# Reshaping a nanobody against an SH3 domain-containing protein

The starting design was a 123-residue nanobody that sat with all three of its CDR loops against the target, an SH3 domain-containing protein from Actinomycetota. Nothing was measured at the bench: all structures and effects on binding are model predictions.

Target sequence: MDPRGAAGGNHVLTCRIIHDHVASYPDAPVFSAGEELTVESRETVWEGWVWCVNREGRGAWVPEGFVTRRGGVCTALRDYDSSELNVRAGDVVEVHEEAAGWLWCRDREGRWGWIPAFCTERREA

Starting nanobody: QVKLEESGGGSVQAGGSLRLSCAASGHSISYNVVGWFRQVPGKEREGVARILPVLDRTWYADSVRDRFTISQDNAKNTVYLQMNSLKLEDTAIYYCTLLPRPGLVYSEDDYVWGQGTQVTVSS

A model of the two together, with the target as the first chain:
């Protein structure tokens, strides 16, 4: 089961990893649909992402399309898991979603996480 | 194993320009976030500019946007910071940095830091 609660597709799309990716943090926050978040200004090279912090003070980058901002209030529109996936060049992963230059993937061991699209054969598509 | 070597610092009058260079060795810059931080003695370091060379994507602090340009020469494994219209408040030690495994979230412990190069802007 996808930890974000979103159903995977019936067709398994796969792609080959062309460059290693190592998750930067072991403790990735999970946000629930409807959760109120605080948006903070933060440095990034990643267009289309916003830094969101929950009531516990845990923050993560979230695709802009996964949150709504009304009257200074930021709300998660869907369940979101900020986990990144560790992969090595030559690995093959299932691709379940794309957001703002990153792919939500599942490896052969059943682990889920985001990886940059540039680490995969689809980097130039 | 990654080493960063900055050059190009120095003194300049307000309104002038300088170009900083950061040559990396021991690791390719292509898939890594490379950037510049600066520090005024007694104050915390602040990010200035960053680039992800594989995508040619950049970020700039508001205080330097439109005056500074970060760029890369992948063949020389080098990143540049062109600093135009320099102001007194741009006086600082400038450090090149590299994040070896760019992720969505990072820690200061993940950065590789250069030795720093002094930029001094005078009136």
């Amino acid at each position: 089961m996808d930890p974000r609660g979103a159903a995977g597709g019936n067709h398994v799309l796969t792609c080959r990893i062309i460059h290693d990716h190592v998750a930067s943090y072991p403790d990735a926050p999970v946000f629930s649909a409807g959760e109120e978040l605080t948006v903070e200004s933060r440095e990034t090279v990643w267009e289309g992402w916003v830094w969101c912090v929950n009531r516990e003070g845990r923050g993560a980058w979230v695709p802009e399309g996964f949150v709504t901002r009304r009257g200074g209030v930021c709300t998660a529109l869907r369940d979101y898991d900020s986990s990144e996936l560790n992969v090595r060049a030559g690995d093959v992963v299932e691709v379940h979603e794309e957001a703002a230059g990153w792919l939500w993937c599942r490896d052969r061991e059943g682990r889920w996480g985001w990886i940059p699209a540039f680490c995969t054969e689809r980097r130039e598509a | 194993q990654v080493k960063l070597e900055e050059s190009g610092g120095g003194s300049v009058q307000a309104g002038g320009s300088l170009r900083l260079s950061c040559a990396a060795s021991g690791h390719s810059i292509s898939y890594n976030v490379v950037g510049w931080f600066r520090q005024v003695p007694g104050k915390e370091r602040e990010g200035v500019a960053r680039i992800l060379p594989v995508l040619d994507r950049t970020w700039y602090a508001d205080s330097v946007r439109d005056r500074f340009t970060i760029s890369q020469d992948n063949a020389k494994n080098t990143v540049y910071l062109q600093m135009n219209s320099l102001k007194l408040e741009d006086t600082a030690i400038y450090y090149c940095t590299l994040l070896p495994r760019p992720g969505l979230v990072y820690s200061e412990d993940d950065y590789v830091w250069g030795q720093g190069t002094q930029v001094t802007v005078s009136s």

Residues are numbered sequentially along each chain, without an antibody numbering scheme. In CDR3, Leu104 nestled among the target's Trp49, Trp61 and Trp102. CDR1 and CDR2 covered target Val45, Trp46 and Phe118, while the nanobody's Arg50 formed a salt bridge with target Glu43. Each candidate was built from, and compared with, the best design so far, called the baseline.

## Candidate 1: Leu52Phe + Thr58Ala

In CDR2, Leu52 rested against target Val45, Trp46 and Phe118, and Thr58 grazed target Thr44 and Val45. The pair ranked far lower. No reliable pose emerged, leaving the cause unclear.

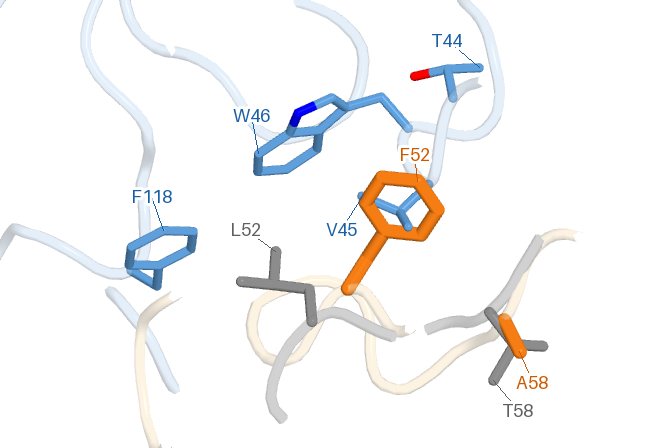
Leu52Phe + Thr58Ala laid onto the baseline pose near target Thr44, Val45, Trp46 and Phe118, with old side chains gray, new ones orange and target residues blue. Only one of the repeated predictions is pictured each time, with dashes for its possible hydrogen bonds; the text counts only contacts that most of the models share.

## Candidate 2: Asn32Ser + Asp56Glu + Val105Ser

Asn32 (CDR1) and Asp56 (CDR2) had no lasting target contacts. Val105 (CDR3) touched target Tyr25 and Trp51, and its backbone hydrogen-bonded to Ser24. The combination was predicted to boost binding greatly and became the baseline.

Ser105 left Trp51 but added a hydrogen bond to target Trp61. Nearby, nanobody Pro102 and Gly103 engaged target Trp46, and the Leu104 backbone bonded to target Ser24. CDR3 seemed better seated, though this candidate could not apportion the credit.

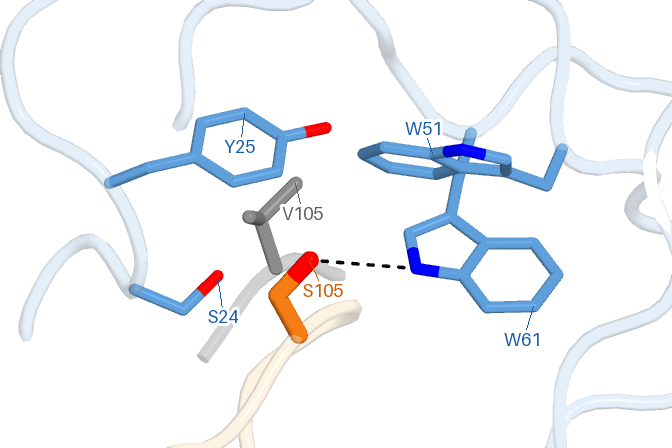
Val105Ser beside target Ser24, Tyr25, Trp51 and Trp61.

## Candidate 3: Leu104Asp

Leu104 lay among target Trp46, Trp49, Trp61 and Trp102, with backbone hydrogen bonds to Ser24, Trp61 and Glu84. The change was predicted to be severely damaging. Asp104 bonded to target Thr44 and Val45 instead and, of the tryptophans, touched only Trp61. A carboxylate is costly to strip of water and probably could not settle in this aromatic pocket.

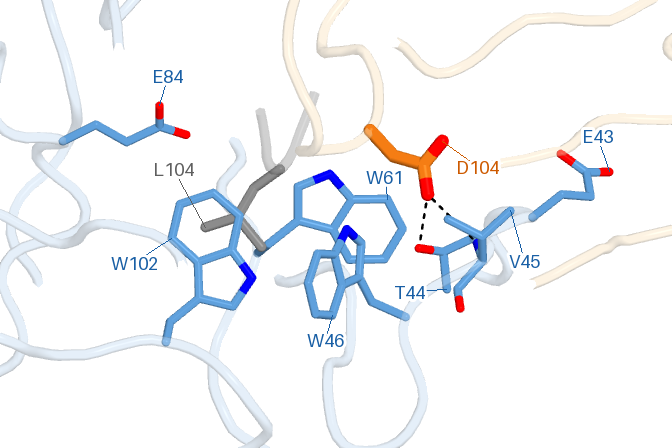
Leu104Asp with target Thr44, Val45, Trp46, Trp61, Glu84 and Trp102.

## Candidate 4: Tyr31Leu + Leu52Ile

Tyr31 (CDR1) leaned on target His19 and Phe118 and hydrogen-bonded to His19; Leu52 covered target Val45 and Trp46. This candidate underperformed in silico. Leu31 kept both neighbours but could not supply the hydrogen bond, and Ile52, branched nearer its backbone, only brushed Val45. Either loss could have mattered.

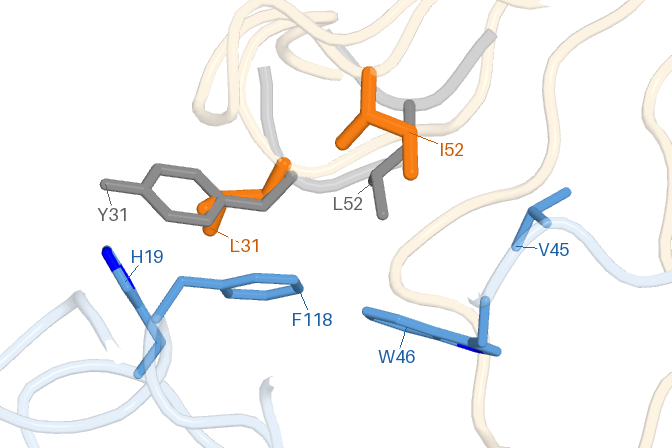
Tyr31Leu + Leu52Ile near target His19, Val45, Trp46 and Phe118.

## Candidate 5: Ser105Val

Ser105 touched target Tyr25 and hydrogen-bonded to Ser24 and Trp61. Restoring valine alone ranked lower, indicating that serine had contributed to the earlier gain. Val105 met target Tyr25, Ala60 and Glu84 but made neither of serine's bonds, while nanobody Pro102 and Gly103 lost target Trp46. A displaced loop was the likely cost.

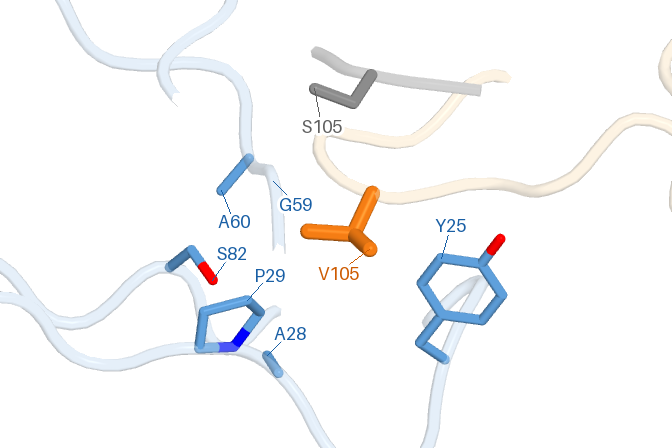
Ser105Val near target Tyr25, Ala28 and Ala60, with the old binder laid onto the new pose.

## Candidate 6: Arg57Asn

Arg57 in CDR2 formed a salt bridge with target Glu47. Its replacement was predicted to be advantageous and was carried forward. Asn57 still touched Glu47, but also lay against target Val45 and hydrogen-bonded to its backbone. The compact amide's closer fit may have outweighed the salt bridge, since such pairs often add little on a wet surface.

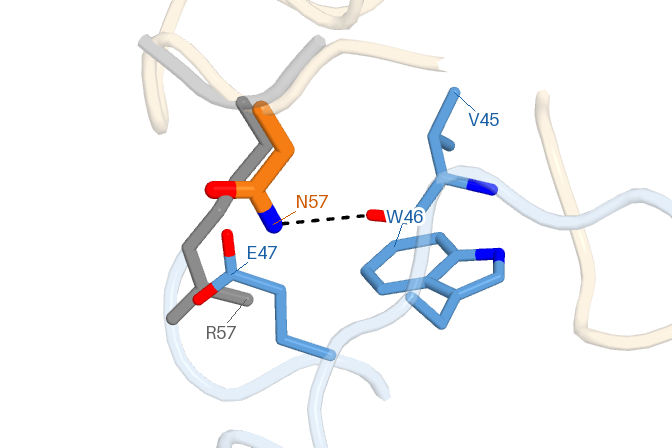
Arg57Asn beside target Val45, Trp46 and Glu47.

## Candidate 7: Asn57Arg + Pro100Val + Ser105Ile

Asn57 held the target's Val45 backbone, Pro100 (CDR3) had no stable contact, and Ser105 bonded to target Ser24. Together the changes ranked much lower. Arg57 traded Val45 for the old salt bridge, and Ile105 lost Ser24, lying against target Tyr25, Ala28 and Ala60. Val100 made no steady contact, but removing proline may have loosened the loop.

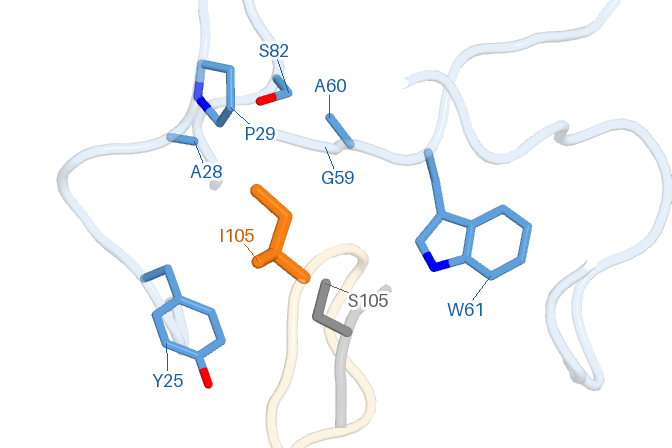
Ser105Ile near target Tyr25, Ala28, Ala60 and Trp61.

## Candidate 8: Arg50Tyr + Asn57Lys + Leu104Phe

Arg50 (CDR2) paired with target Glu43, Asn57 bonded to target Val45, and Leu104 filled the tryptophan pocket. The set was predicted to diminish binding sharply. Tyr50 lost the salt bridge, and Lys57 exchanged Val45 for an ion pair with target Glu47. Phe104 stayed among the tryptophans but forfeited the backbone bonds to Trp61 and Glu84, perhaps through its bulk. No single change could be blamed.

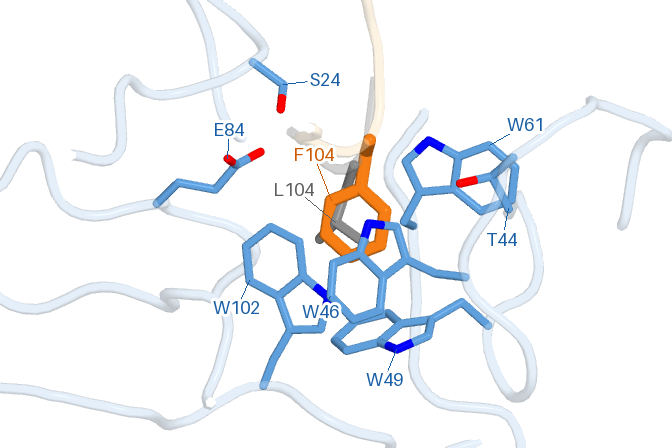
Leu104Phe among target Trp46, Trp49, Trp61, Glu84 and Trp102.

## Candidate 9: Val33Pro + Asn57Ser + Ser105Thr

Val33 (CDR1) and Asn57 both touched target Val45, while Ser105 adjoined target Ser24 and Tyr25. The candidate underperformed badly in silico. With no trustworthy pose, contacts offered no explanation, though proline's rigid backbone might have distorted CDR1.

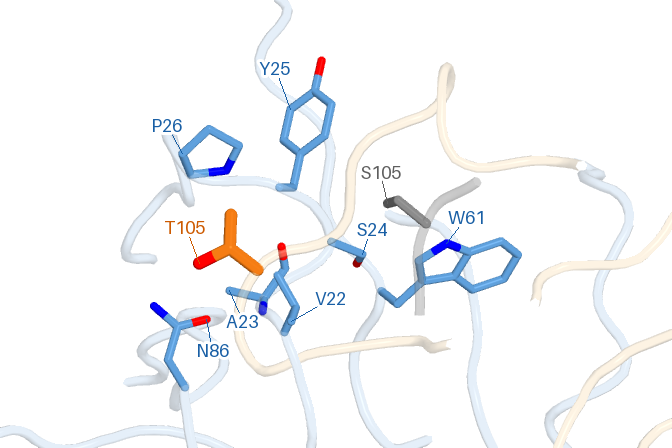
Ser105Thr laid onto the baseline pose near target Ser24, Tyr25 and Trp61.

## Candidate 10: Asn57Arg + Gly103His + Ser107Asp

Asn57 bonded to target Val45. In CDR3, the Gly103 backbone bonded to target Trp46, and Ser107 made no regular contact. The prediction was a large drop in binding. His103 bonded to target Val22 and Ser24 in place of Trp46, while Leu104 lost its own bond to Ser24, suggesting crowding. Arg57 and Asp107 only skimmed the target, and the weakened hold at 57 may also have counted.

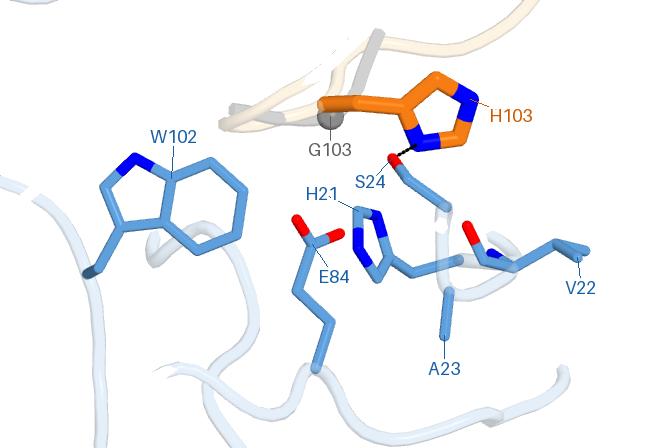
Gly103His near target Val22, Ser24, Glu84 and Trp102.

## Candidate 11: Ser30Ile + Tyr111Leu

Neither Ser30 (CDR1) nor Tyr111 (CDR3) touched the target consistently. The pair outperformed the baseline in silico and replaced it. The new residues also stayed off the interface, but nanobody Tyr106 gained a hydrogen bond to target Glu43, and Tyr31 lost its bond to target His19. The benefit was presumably indirect, perhaps through loop shape.

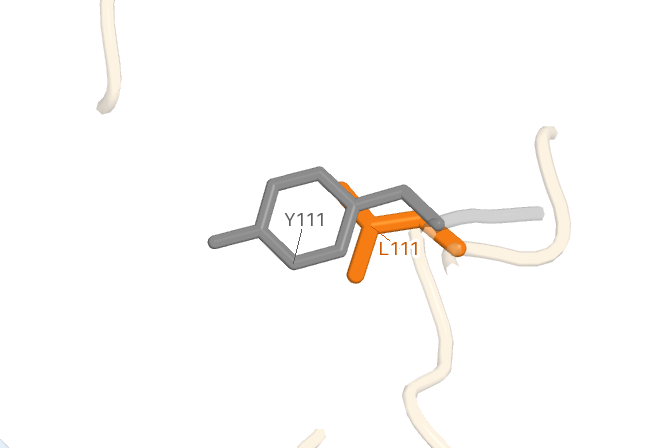
Tyr111Leu, with no target residue close enough to be drawn.

## Candidate 12: Leu104Ile + Ser105Glu

Leu104 occupied the tryptophan pocket, and Ser105 bonded to target Ser24 and Trp61. Changing both was predicted to be highly damaging, and no dependable pose was found. Isoleucine's different branching, or a new negative charge near target Glu84, might have been responsible.

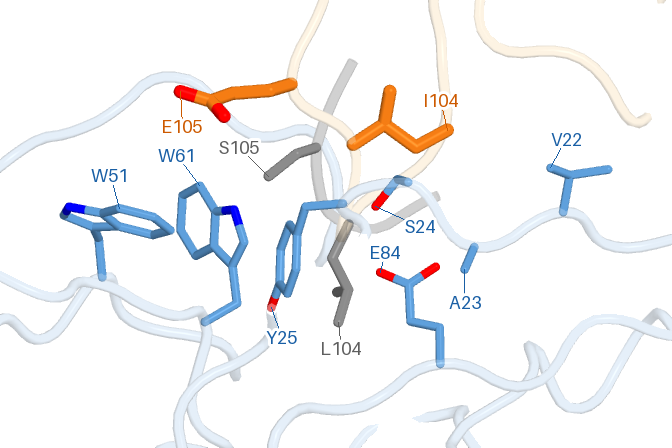
Leu104Ile + Ser105Glu laid onto the baseline pose near target Ser24, Tyr25, Trp61 and Glu84.

## Candidate 13: Gly103Asp

Gly103 contacted target Trp46 through a backbone hydrogen bond. Aspartate here ranked far lower. It kept that bond and added bonds to target Ser24, but sat near the like-charged Glu84, and nanobody Leu104 and Ser105 lost their backbone bonds to Ser24. As with histidine, a side chain here seemed to compete with its neighbours for Ser24, and repulsion probably added to the cost.

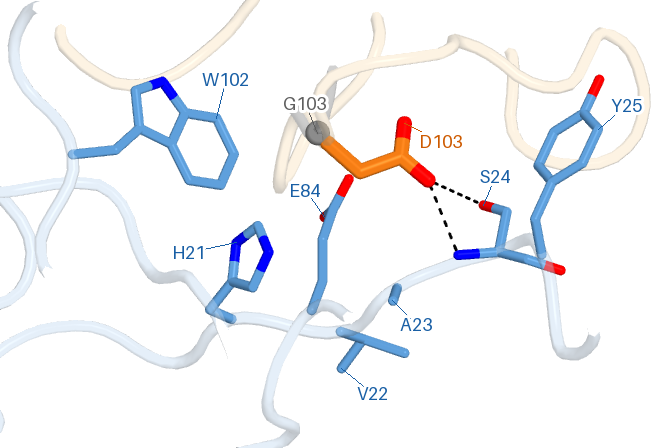
Gly103Asp near target Ser24, Tyr25, Glu84 and Trp102.

## Candidate 14: Leu52Phe + Asn57Arg

Leu52 lay against target Val45 and Trp46, and Asn57 against Val45 and Glu47. This pairing was predicted to diminish binding substantially. Phe52 additionally reached target Phe118, and Arg57 formed the salt bridge while keeping the Val45 backbone bond. However, nanobody Trp59 left target Glu43, and Leu104 lost its bond to target Glu84. The larger side chains may have nudged the nanobody out of place.

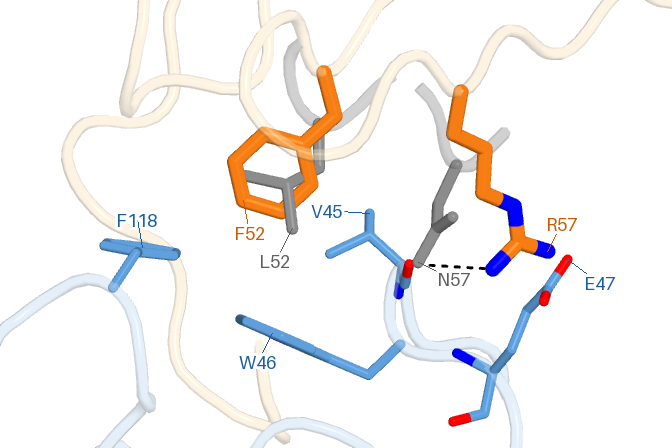
Leu52Phe + Asn57Arg beside target Val45, Trp46, Glu47 and Phe118.

## Candidate 15: Ser105Ile

Ser105 touched target Tyr25 and bonded to Ser24 and Trp61. Isoleucine was predicted to be tolerated, ranking about level, and the baseline stood. Ile105 lost the Trp61 bond, and nanobody Tyr106 left target Glu43. Unlike in candidates 5 and 7, though, position 105 kept its backbone bond to Ser24, and new contact with target Trp51 probably offset the losses.

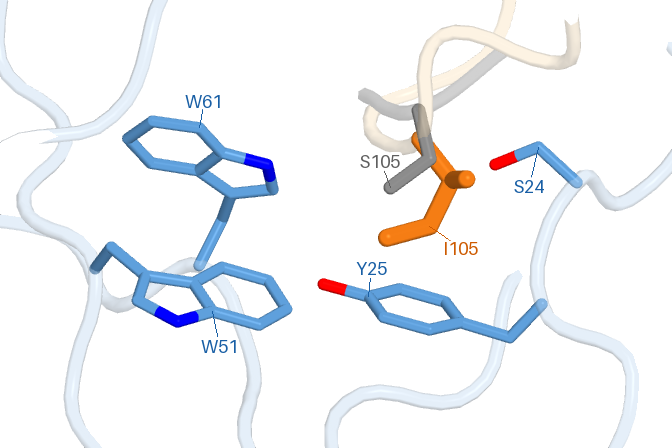
Ser105Ile beside target Ser24, Tyr25, Trp51 and Trp61.

## The resulting design and what the target wants

Candidate 11 was the best overall, carrying Ser30Ile + Asn32Ser + Asp56Glu + Arg57Asn + Val105Ser + Tyr111Leu. It ranked far higher than the start, with a confidently predicted interface.

Final nanobody: QVKLEESGGGSVQAGGSLRLSCAASGHSIIYSVVGWFRQVPGKEREGVARILPVLENTWYADSVRDRFTISQDNAKNTVYLQMNSLKLEDTAIYYCTLLPRPGLSYSEDDLVWGQGTQVTVSS

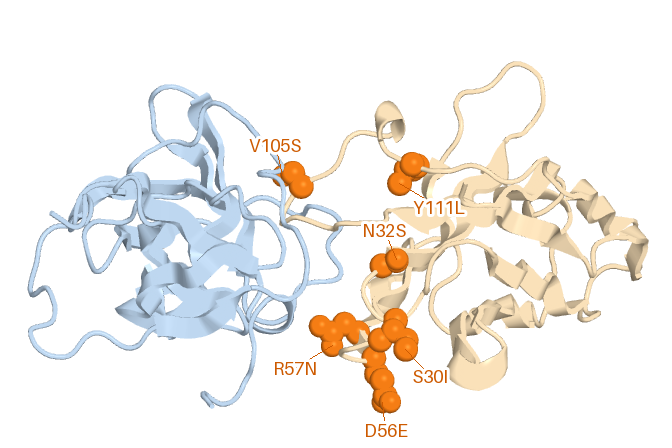
The final complex, with the target pale blue, the nanobody pale orange and side chains that differ from the start as orange spheres.

The predictions favored a CDR3 that placed leucine at 104 in the target's tryptophan pocket, with backbone bonds to Ser24, Trp61 and Glu84. Glycine suited 103, apparently by leaving room for this arrangement. At 105, serine outranked valine, but isoleucine matched serine when the Ser24 backbone bond survived.

In CDR2, they favored compact, polar asparagine over arginine at 57, against target Val45. The best design also retained Arg50 opposite target Glu43, and hydrophobic contacts from Tyr31, Val33, Leu52, Val54 and Leu55 over target Val45, Trp46 and Phe118, although none of these was tested alone.

The predictions argued against negative charge at 103 or 104 and, less conclusively, against bulky rings at 52, 103 or 104. New hydrogen bonds and salt bridges did not compensate when CDR3 lost its backbone hold on the target.